The starting design is a 113-residue nanobody (VHH) directed at a bacterial 4-vinyl reductase (4VR) domain-containing protein. All structures and binding outcomes here are computed predictions, and none comes from an assay.

Target sequence: MVDVDILLIAFVDTIEGVKNLIGERGAGAVLRDAGRHSGPKLLESLIGKLPEEVDKDTALRRTVAILKELGFADEINYEDNRIVIKNDVFTEAVREDVNVQTPVVYFLAGLVEGFVQFMSNDKVVLKPVKAQKGYVELEVNP

Starting design: QVQLQESGGGLVQPGGSLRLSCAASGTTFSILGLGWYRQAPGKERELVASILKSGLAFYAESVEGRFTISRDNVKNTLYLQMNSLKPEDTAMYYCRDQLTGSWGQGTQVTVSS

In silico complex, binder last:
């Protein structure tokens, strides 16, 4: 069984390869799209598809609870139209400094967007407004 | 390959209760999510309740407040406590390992006078 840390490093280094091919903004766009598409598939494989859709706020609160349950970060909170993520596994695995342009931050944003769309059939936009290793803030529908 | 076996179904009067069980043989459940589905005659199979490893649970509106999903990770068993049963709950009930997509054979629940 491969170590989770090795898989995380391989994932983040793959993103570096994408960044080297198409630039930082291009890589960010690719990762956001990947998150948006991965989210519904992952969530269906985790909890299945319930018959009823919920409103966006309920979907965001459930998304936060599920990501916390899965161990993506030590703390994930949704308050005041922001999601604050502390000690997440992805930014912690980045070799370089992390900022709001770092592509893996957009994978996180896309994943949240995908989860919400799966549960509510609504679209939200998450904008990274602060990012560093182990700390990400996403603004909901800025 | 996991084999899933449901039990605990039967005939019960409206307002009654049943407890369904689902046991895995061969291997353990996946570590992620488990679910109970039901299929009434002429209808598609639908998710009734889902539960993650820690016990975080989600319910269809039609059963919320009446049904409780739970899991025993030591015994490798999934449960569905069904209270205040209604004729509309009549269906074949299936457990599912959400990650692998494995299904059991089902257990019939019939709610009738």
């Amino acid at each position: 069984m491969v170590d989770v840390d090795i898989l995380l490093i391989a994932f983040v280094d793959t993103i570096e390869g994408v960044k080297n091919l198409i630039g930082e903004r291009g890589a960010g766009a690719v990762l956001r799209d990947a998150g948006r598409h991965s989210g519904p598939k992952l969530l269906e494989s985790l909890i299945g598809k319930l018959p009823e859709e919920v409103d966006k706020d309920t979907a965001l609160r459930r998304t936060v609870a599920i990501l916390k349950e899965l161990g993506f970060a030590d703390e994930i909170n949704y308050e005041d139209n922001r999601i604050v993520i502390k000690n997440d596994v992805f930014t912690e695995a980045v070799r370089e400094d992390v900022n709001v342009q770092t592509p893996v931050v957009y994978f996180l944003a896309g994943l949240v967007e995908g989860f919400v769309q799966f549960m509510s059939n609504d679209k939200v936009v998450l904008k990274p407004v602060k990012a560093q290793k182990g700390y990400v803030e996403l603004e909901v529908n800025p | 390959q996991v084999q899933l076996q449901e039990s605990g179904g039967g005939l019960v009067q409206p307002g009654g209760s049943l407890r369904l069980s689902c046991a895995a043989s061969g291997t353990t459940f996946s570590i992620l999510g488990l679910g109970w589905y039901r299929q009434a005659p002429g209808k598609e199979r639908e998710l009734v309740a889902s539960i993650l490893k820690s016990g975080l649970a989600f319910y269809a509106e039609s059963v919320e407040g009446r049904f409780t999903i739970s899991r025993d990770n030591v015994k490798n068993t999934l449960y569905l406590q069904m209270n205040s049963l209604k004729p509309e709950d009549t269906a074949m009930y299936y457990c599912r390992d959400q990650l692998t997509g494995s299904w059991g054979q089902g257990t019939q629940v019939t709610v009738s006078s």

Residues are numbered sequentially along each chain, without an antibody numbering scheme.

The binder sits across two helical stretches of the target and an adjoining loop. In its CDR2, L52, L56 and F58 cover a largely nonpolar patch made of target L46, I47, R62, A65 and I66, while binder S54 hydrogen-bonds to target E69. Binder L32 in CDR1 rests on target L46. Binder S50 (CDR2) and Q98 (CDR3) hydrogen-bond to the backbone of target I47, and binder L99 to that of target S45. Framework residues L47, A60 and E61 lie along the target loop from G48 to E52.

Each mutant carries binder substitutions made on the running best, initially this design.

## Mutant 1: L52Y+L56F

Is L52Y+L56F predicted to improve recognition of the target?

Result: No, predicted recognition worsens greatly. The original CDR2 leucines fit against the target, L52 on L46, I47 and E69, and L56 on A65. With aromatic rings in their place, the binder has no reliable pose. The rings may be too bulky, though either substitution could be responsible.

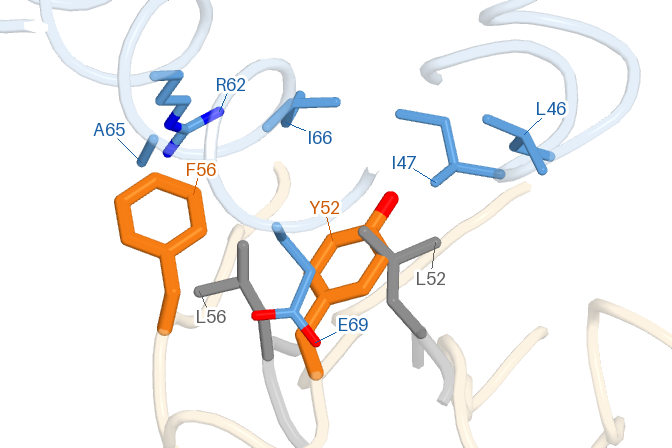
L52Y+L56F beside target L46, I47, A65 and E69, with old side chains gray, new ones orange and target residues blue. The close-ups each come from a single predicted structure, whose polar contacts are dashed; the text goes by what most predictions agree on, which may be fewer bonds.

## Mutant 2: F58E+Q98Y

Is F58E+Q98Y a stronger or weaker predicted binder than the running best?

Result: Much weaker in the prediction. Binder F58 lies against target I47, R62 and I66, and binder Q98 touches target L46 and bonds to the I47 backbone. The mutant's placement is uncertain. A charge on a nonpolar patch and a rigid ring replacing a flexible amide are both plausible causes.

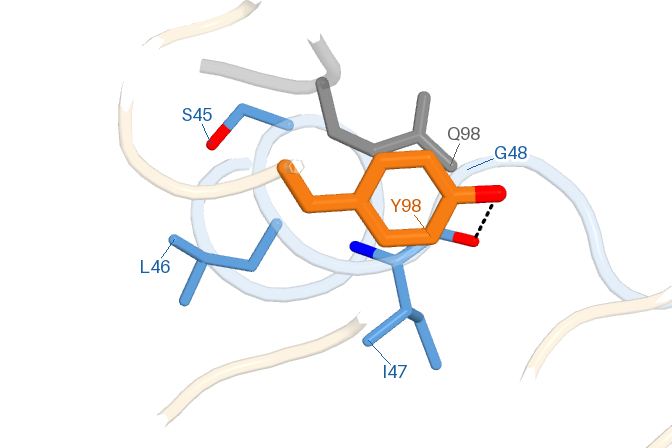
Q98Y near target S45, L46, I47 and G48.

## Mutant 3: F29D

What does F29D do to predicted affinity for the target?

Result: It raises predicted affinity, and F29D joins the running best. Neither phenylalanine nor aspartate at this CDR1 position keeps a lasting contact with the target, so contacts do not explain the gain. An indirect effect on the loop's shape or charge is possible.

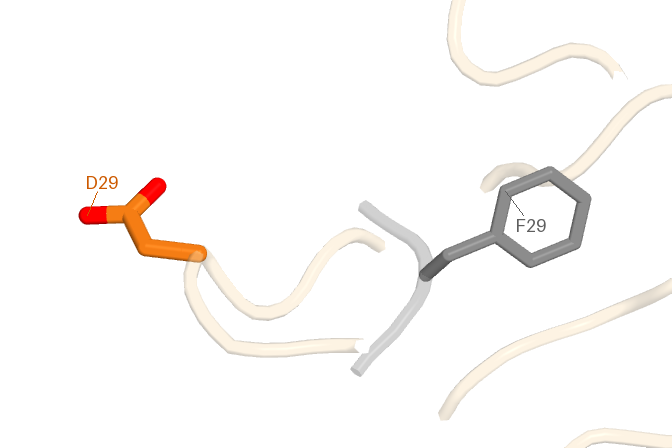
F29D, with the old binder overlaid on the new pose and no target residue near enough to draw.

## Mutant 4: G33E+L52S

Which direction does predicted affinity move with G33E+L52S?

Result: Sharply downward in the model, so the running best stands. Binder G33 in CDR1 only grazes target L46, while binder L52 covers target L46, I47 and E69. No dependable pose emerges for the mutant. Serine may leave that surface poorly filled, and glutamate may not fit where glycine sits.

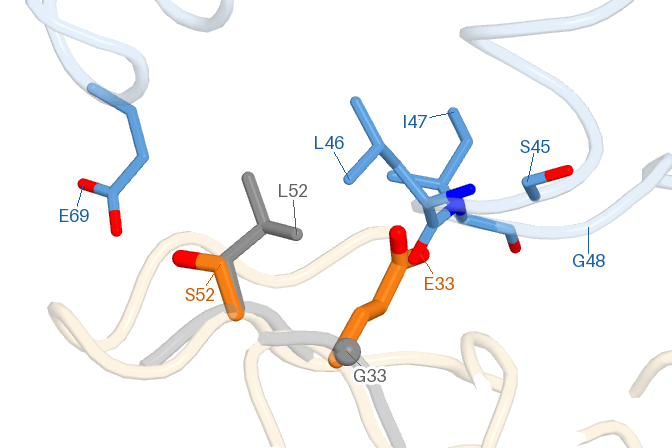
G33E+L52S overlaid on the earlier design's pose, near target L46, I47 and E69.

## Mutant 5: K53R+Q98I

If K53R+Q98I were made, would binding be expected to suffer?

Result: Yes, predicted binding suffers. Binder K53 in CDR2 brushes target E69, whereas R53 has no persistent contact. Binder Q98 rests on target L46 and I47 and bonds to the I47 backbone. Isoleucine instead touches target S45, I47 and G48, and its side chain cannot hydrogen-bond. The lost bond is a likely cost, though the pairing leaves that unproven.

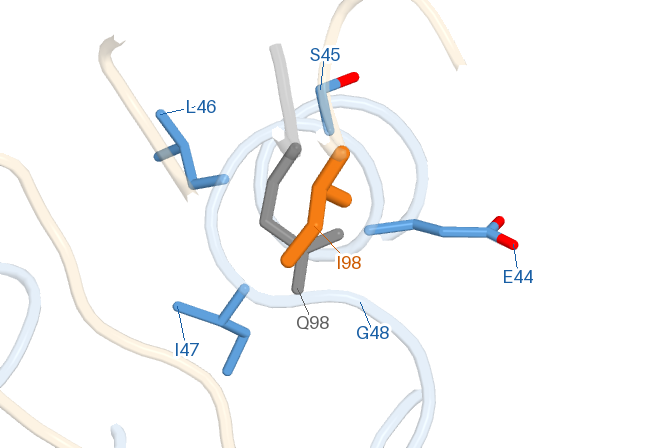
Q98I beside target S45, L46, I47 and G48.

## Mutant 6: S54K+G101E

Is S54K+G101E likely to gain or lose predicted affinity?

Result: It gains predicted affinity, and both substitutions are carried forward. Binder K54 keeps serine's backbone hydrogen bond to target E69 and trades the side-chain bond for packing. Binder G55 now also bonds to E69 through its backbone, and binder L56 settles against it. Position 101 in CDR3 makes no stable contact before or after. A closer fit of CDR2 around E69 may explain the gain, but neither substitution is tested alone.

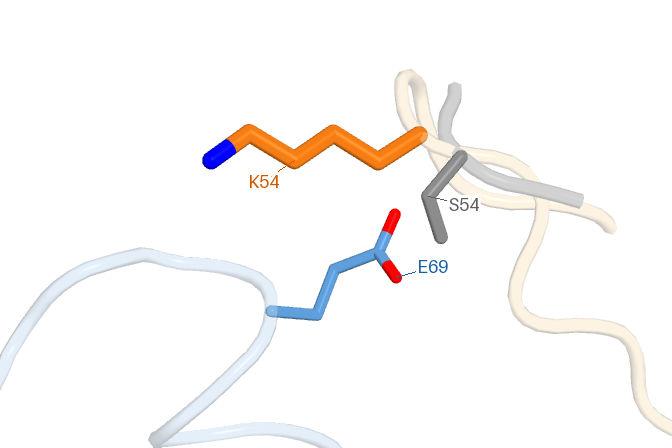
S54K next to target E69.

## Mutant 7: L52T+Y59F

Does L52T+Y59F confer improved recognition in the model?

Result: No, modelled recognition is far worse. Binder L52 spans target L46, I47 and E69, while binder Y59 in CDR2 only skims target L50. The mutant cannot be placed with confidence. Tyrosine, serine and now threonine at 52 all accompany this result, suggesting that leucine's size and nonpolar shape matter, although each comes with a second substitution.

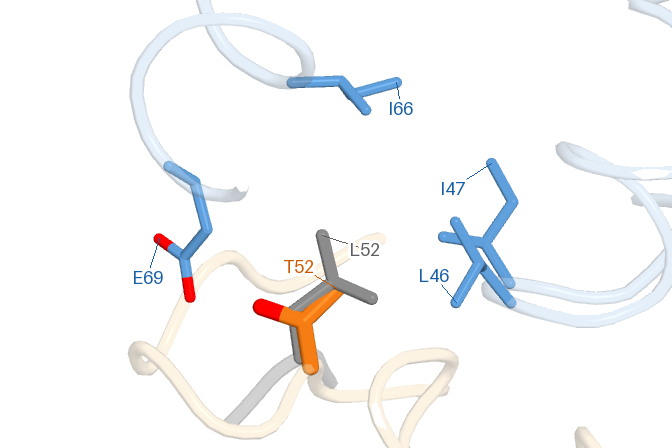
L52T overlaid on the earlier design's pose, near target L46, I47, I66 and E69.

## Mutant 8: L32I+G55R

Is L32I+G55R predicted to bind more strongly or more weakly than the running best?

Result: More weakly, by prediction. Binder I32 rests on target L46 just as leucine does. Binder R55 loses glycine's backbone bond to target E69 and hardly reaches that residue, despite their opposite charges. Glycine allows backbone angles that other residues disfavor, which this turn may need.

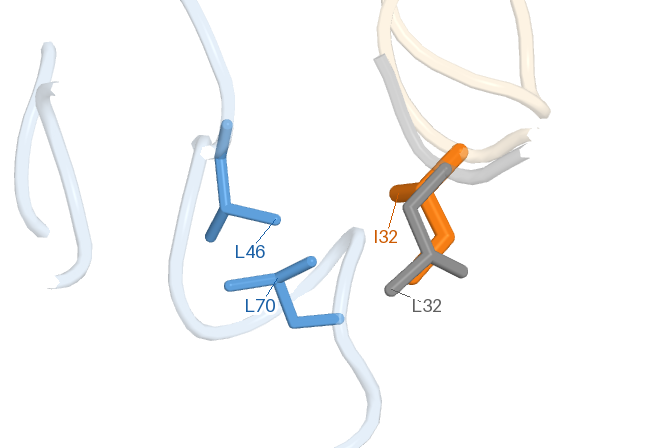
L32I beside target L46 and L70.

## Mutant 9: F58E+Y59N

What does F58E+Y59N do to computed affinity?

Result: It reduces computed affinity greatly. Binder E58 forms a salt bridge with target R62 but gives up phenylalanine's contacts with target I47 and I66. Binder N59, like tyrosine, only skims target L50. The ion pair appears to be a poor exchange for covering the isoleucines, though Y59N may also contribute.

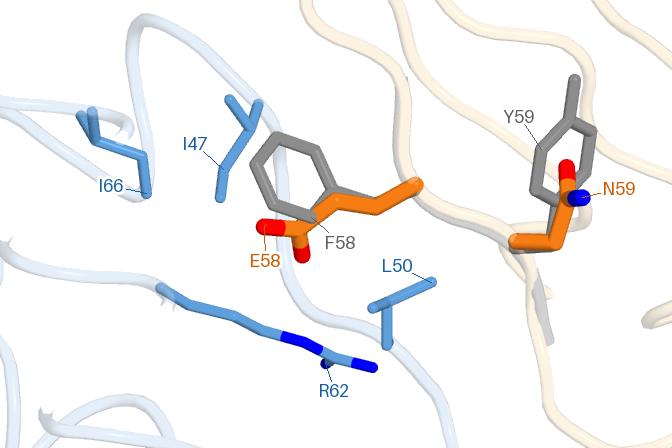
F58E+Y59N near target I47, L50, R62 and I66.

## Mutant 10: L32I+K53R

Which way does modelled affinity move with L32I+K53R?

Result: Upward in the model, and both substitutions enter the running best. Binder position 32 still lies on target L46, and binder position 53 still only brushes target E69, so the contacts offer no explanation. Each substitution appears earlier in a mutant with weaker predicted binding. That points toward their former partners, G55R and Q98I, as the liabilities, without showing which substitution helps here.

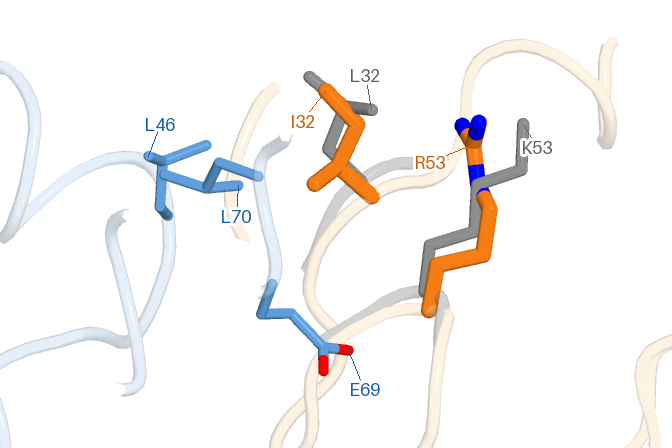
L32I+K53R near target L46, E69 and L70.

## Mutant 11: G55D+Y59K

Would predicted binding suffer with G55D+Y59K?

Result: Yes, predicted binding suffers badly. Binder D55 loses the backbone bond to target E69 and puts a negative charge beside it. Binder K59 remains marginal at target L50. Both arginine and aspartate at 55 lose the bond, which suggests a need for glycine, with repulsion perhaps adding to the cost here.

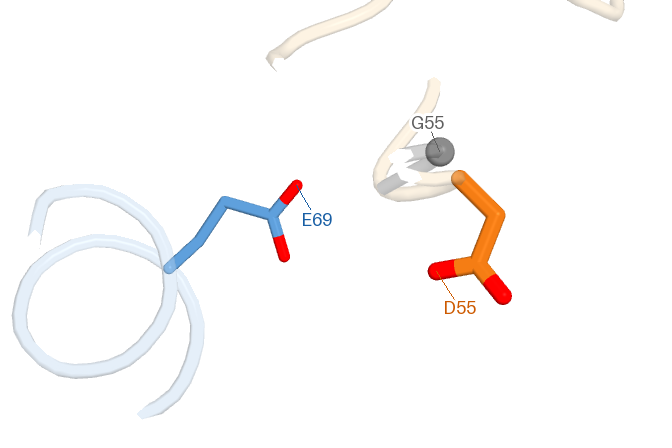
G55D next to target E69.

## Mutant 12: R53K+F58Y

Should R53K+F58Y be expected to gain or lose affinity?

Result: It is expected to lose affinity. Binder position 53 grazes target E69 either way. Binder Y58 keeps target R62 and I66 but loses I47. The added hydroxyl may shift the ring on this nonpolar patch, though undoing K53R could also matter.

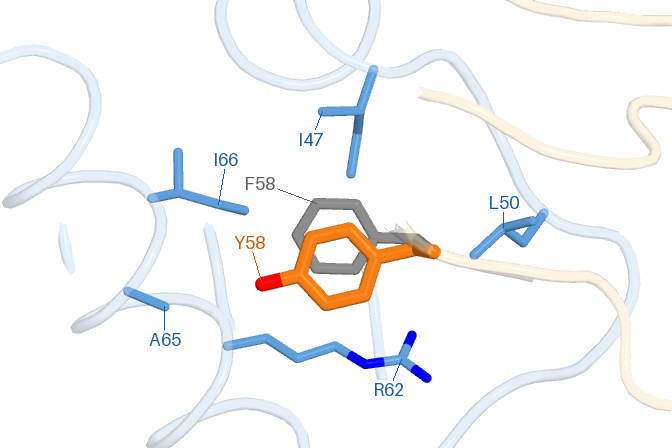
F58Y among target I47, L50, R62, A65 and I66.

## Mutant 13: G33E+Q98S

Does G33E+Q98S improve predicted recognition?

Result: No, predicted recognition is much poorer. The binder adopts a different pose. Its position 33 moves from the edge of target L46 to sit near the like-charged target E69. Binder S98 loses glutamine's packing on target L46 and I47 and its bond to the I47 backbone, and merely brushes target R62. Serine may be too short to anchor CDR3, or the new glutamate may displace the binder.

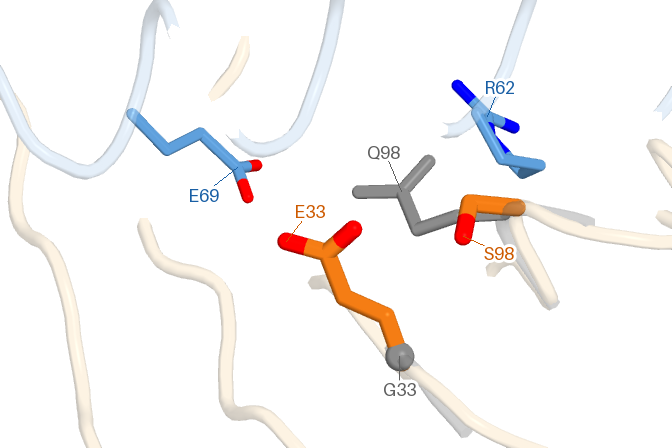
G33E+Q98S near target R62 and E69, with the old binder overlaid on the new pose.

## Mutant 14: R53E+F58I

Is R53E+F58I a stronger or weaker binder in the model than the running best?

Result: Far weaker in the model. Binder I58 keeps target I47 and picks up target L50, but loses R62 and I66. Being nonpolar may not be enough here without the ring's reach. Binder E53 only grazes target E69, yet reversing a charge near that glutamate could add to the loss.

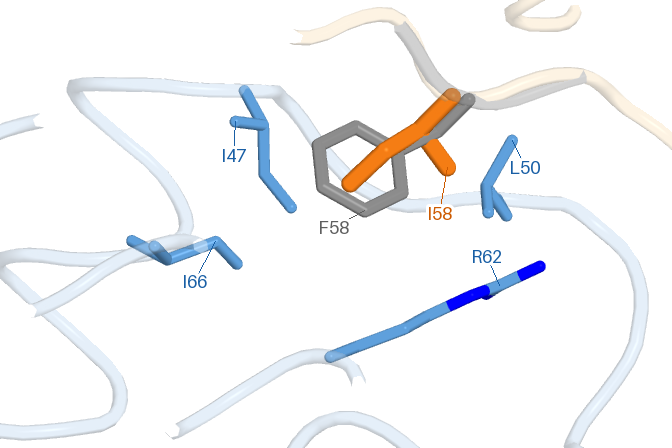
F58I among target I47, L50, R62 and I66.

## Mutant 15: L56N

What effect does L56N have on predicted affinity?

Result: It reduces predicted affinity steeply. Binder L56 lies against target A65, I66 and E69. Asparagine gives up that packing for a hydrogen bond to E69. Binder R53 also gains a backbone bond to E69, while binder G55 loses its own. This lone substitution accounts for the drop, and suggests that new polar bonds cannot replace leucine's nonpolar fit.

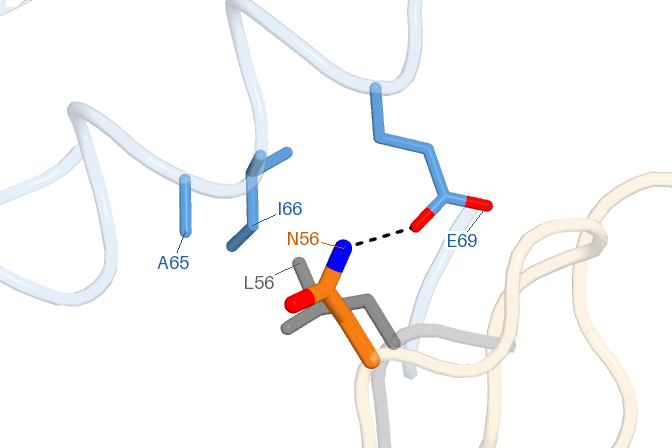
L56N beside target A65, I66 and E69.

## Mutant 16: K54Y+L56M

In which direction does computed affinity go with K54Y+L56M?

Result: Computed affinity goes down, and the running best stands. Binder Y54 keeps the backbone bond and packing with target E69 but lacks lysine's positive charge. Binder M56 retains target A65 and I66 and loses E69. Either difference could loosen CDR2 around the glutamate.

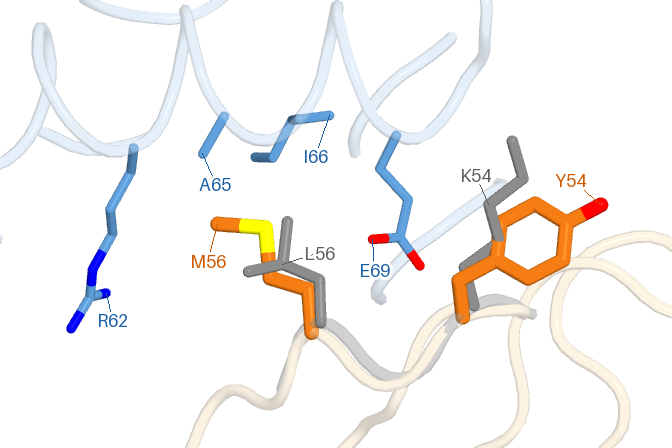
K54Y+L56M near target R62, A65, I66 and E69.

## The overall best

The overall best is mutant 10, which carries F29D+L32I+K53R+S54K+G101E. Its predicted binding is far better than the starting design's, and its interface is modelled with confidence.

Final design: QVQLQESGGGLVQPGGSLRLSCAASGTTDSIIGLGWYRQAPGKERELVASILRKGLAFYAESVEGRFTISRDNVKNTLYLQMNSLKPEDTAMYYCRDQLTESWGQGTQVTVSS

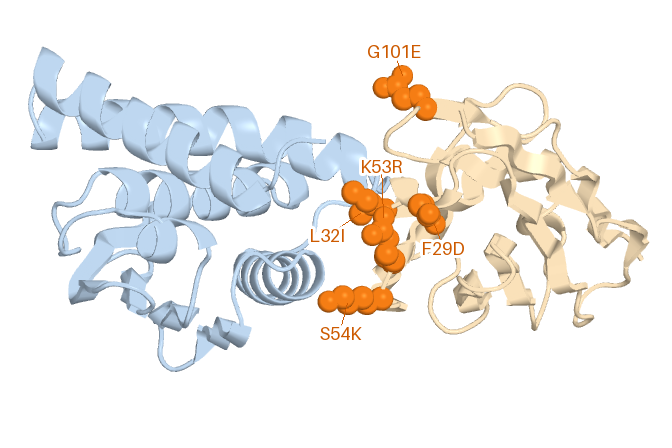
The final complex, with the target pale blue, the binder pale orange and side chains that differ from the start as orange spheres.

## What this target wants

The predictions favor close nonpolar coverage of target L46, I47, A65 and I66. On the binder, that means leucines at 52 and 56, phenylalanine at 58 reaching from target I47 to R62 and I66, and an aliphatic side chain at 32. The evidence is most direct for L56, since the others change only in pairs.

They also favor a CDR2 turn that holds target E69 through the backbones of binder K54 and G55, with arginine alongside at 53. Binder Q98 supplies both packing and a bond to the target I47 backbone. Binder S50, L99 and the framework contacts at L47, A60 and E61 persist but are untested. Away from the interface, the favored design has D29 and E101, for reasons the contacts do not reveal.

The predictions argue against trading nonpolar packing for a salt bridge or hydrogen bond, enlarging or shrinking binder L52, replacing binder G55 or Q98, putting glutamate at binder position 33, and placing acidic side chains near target E69.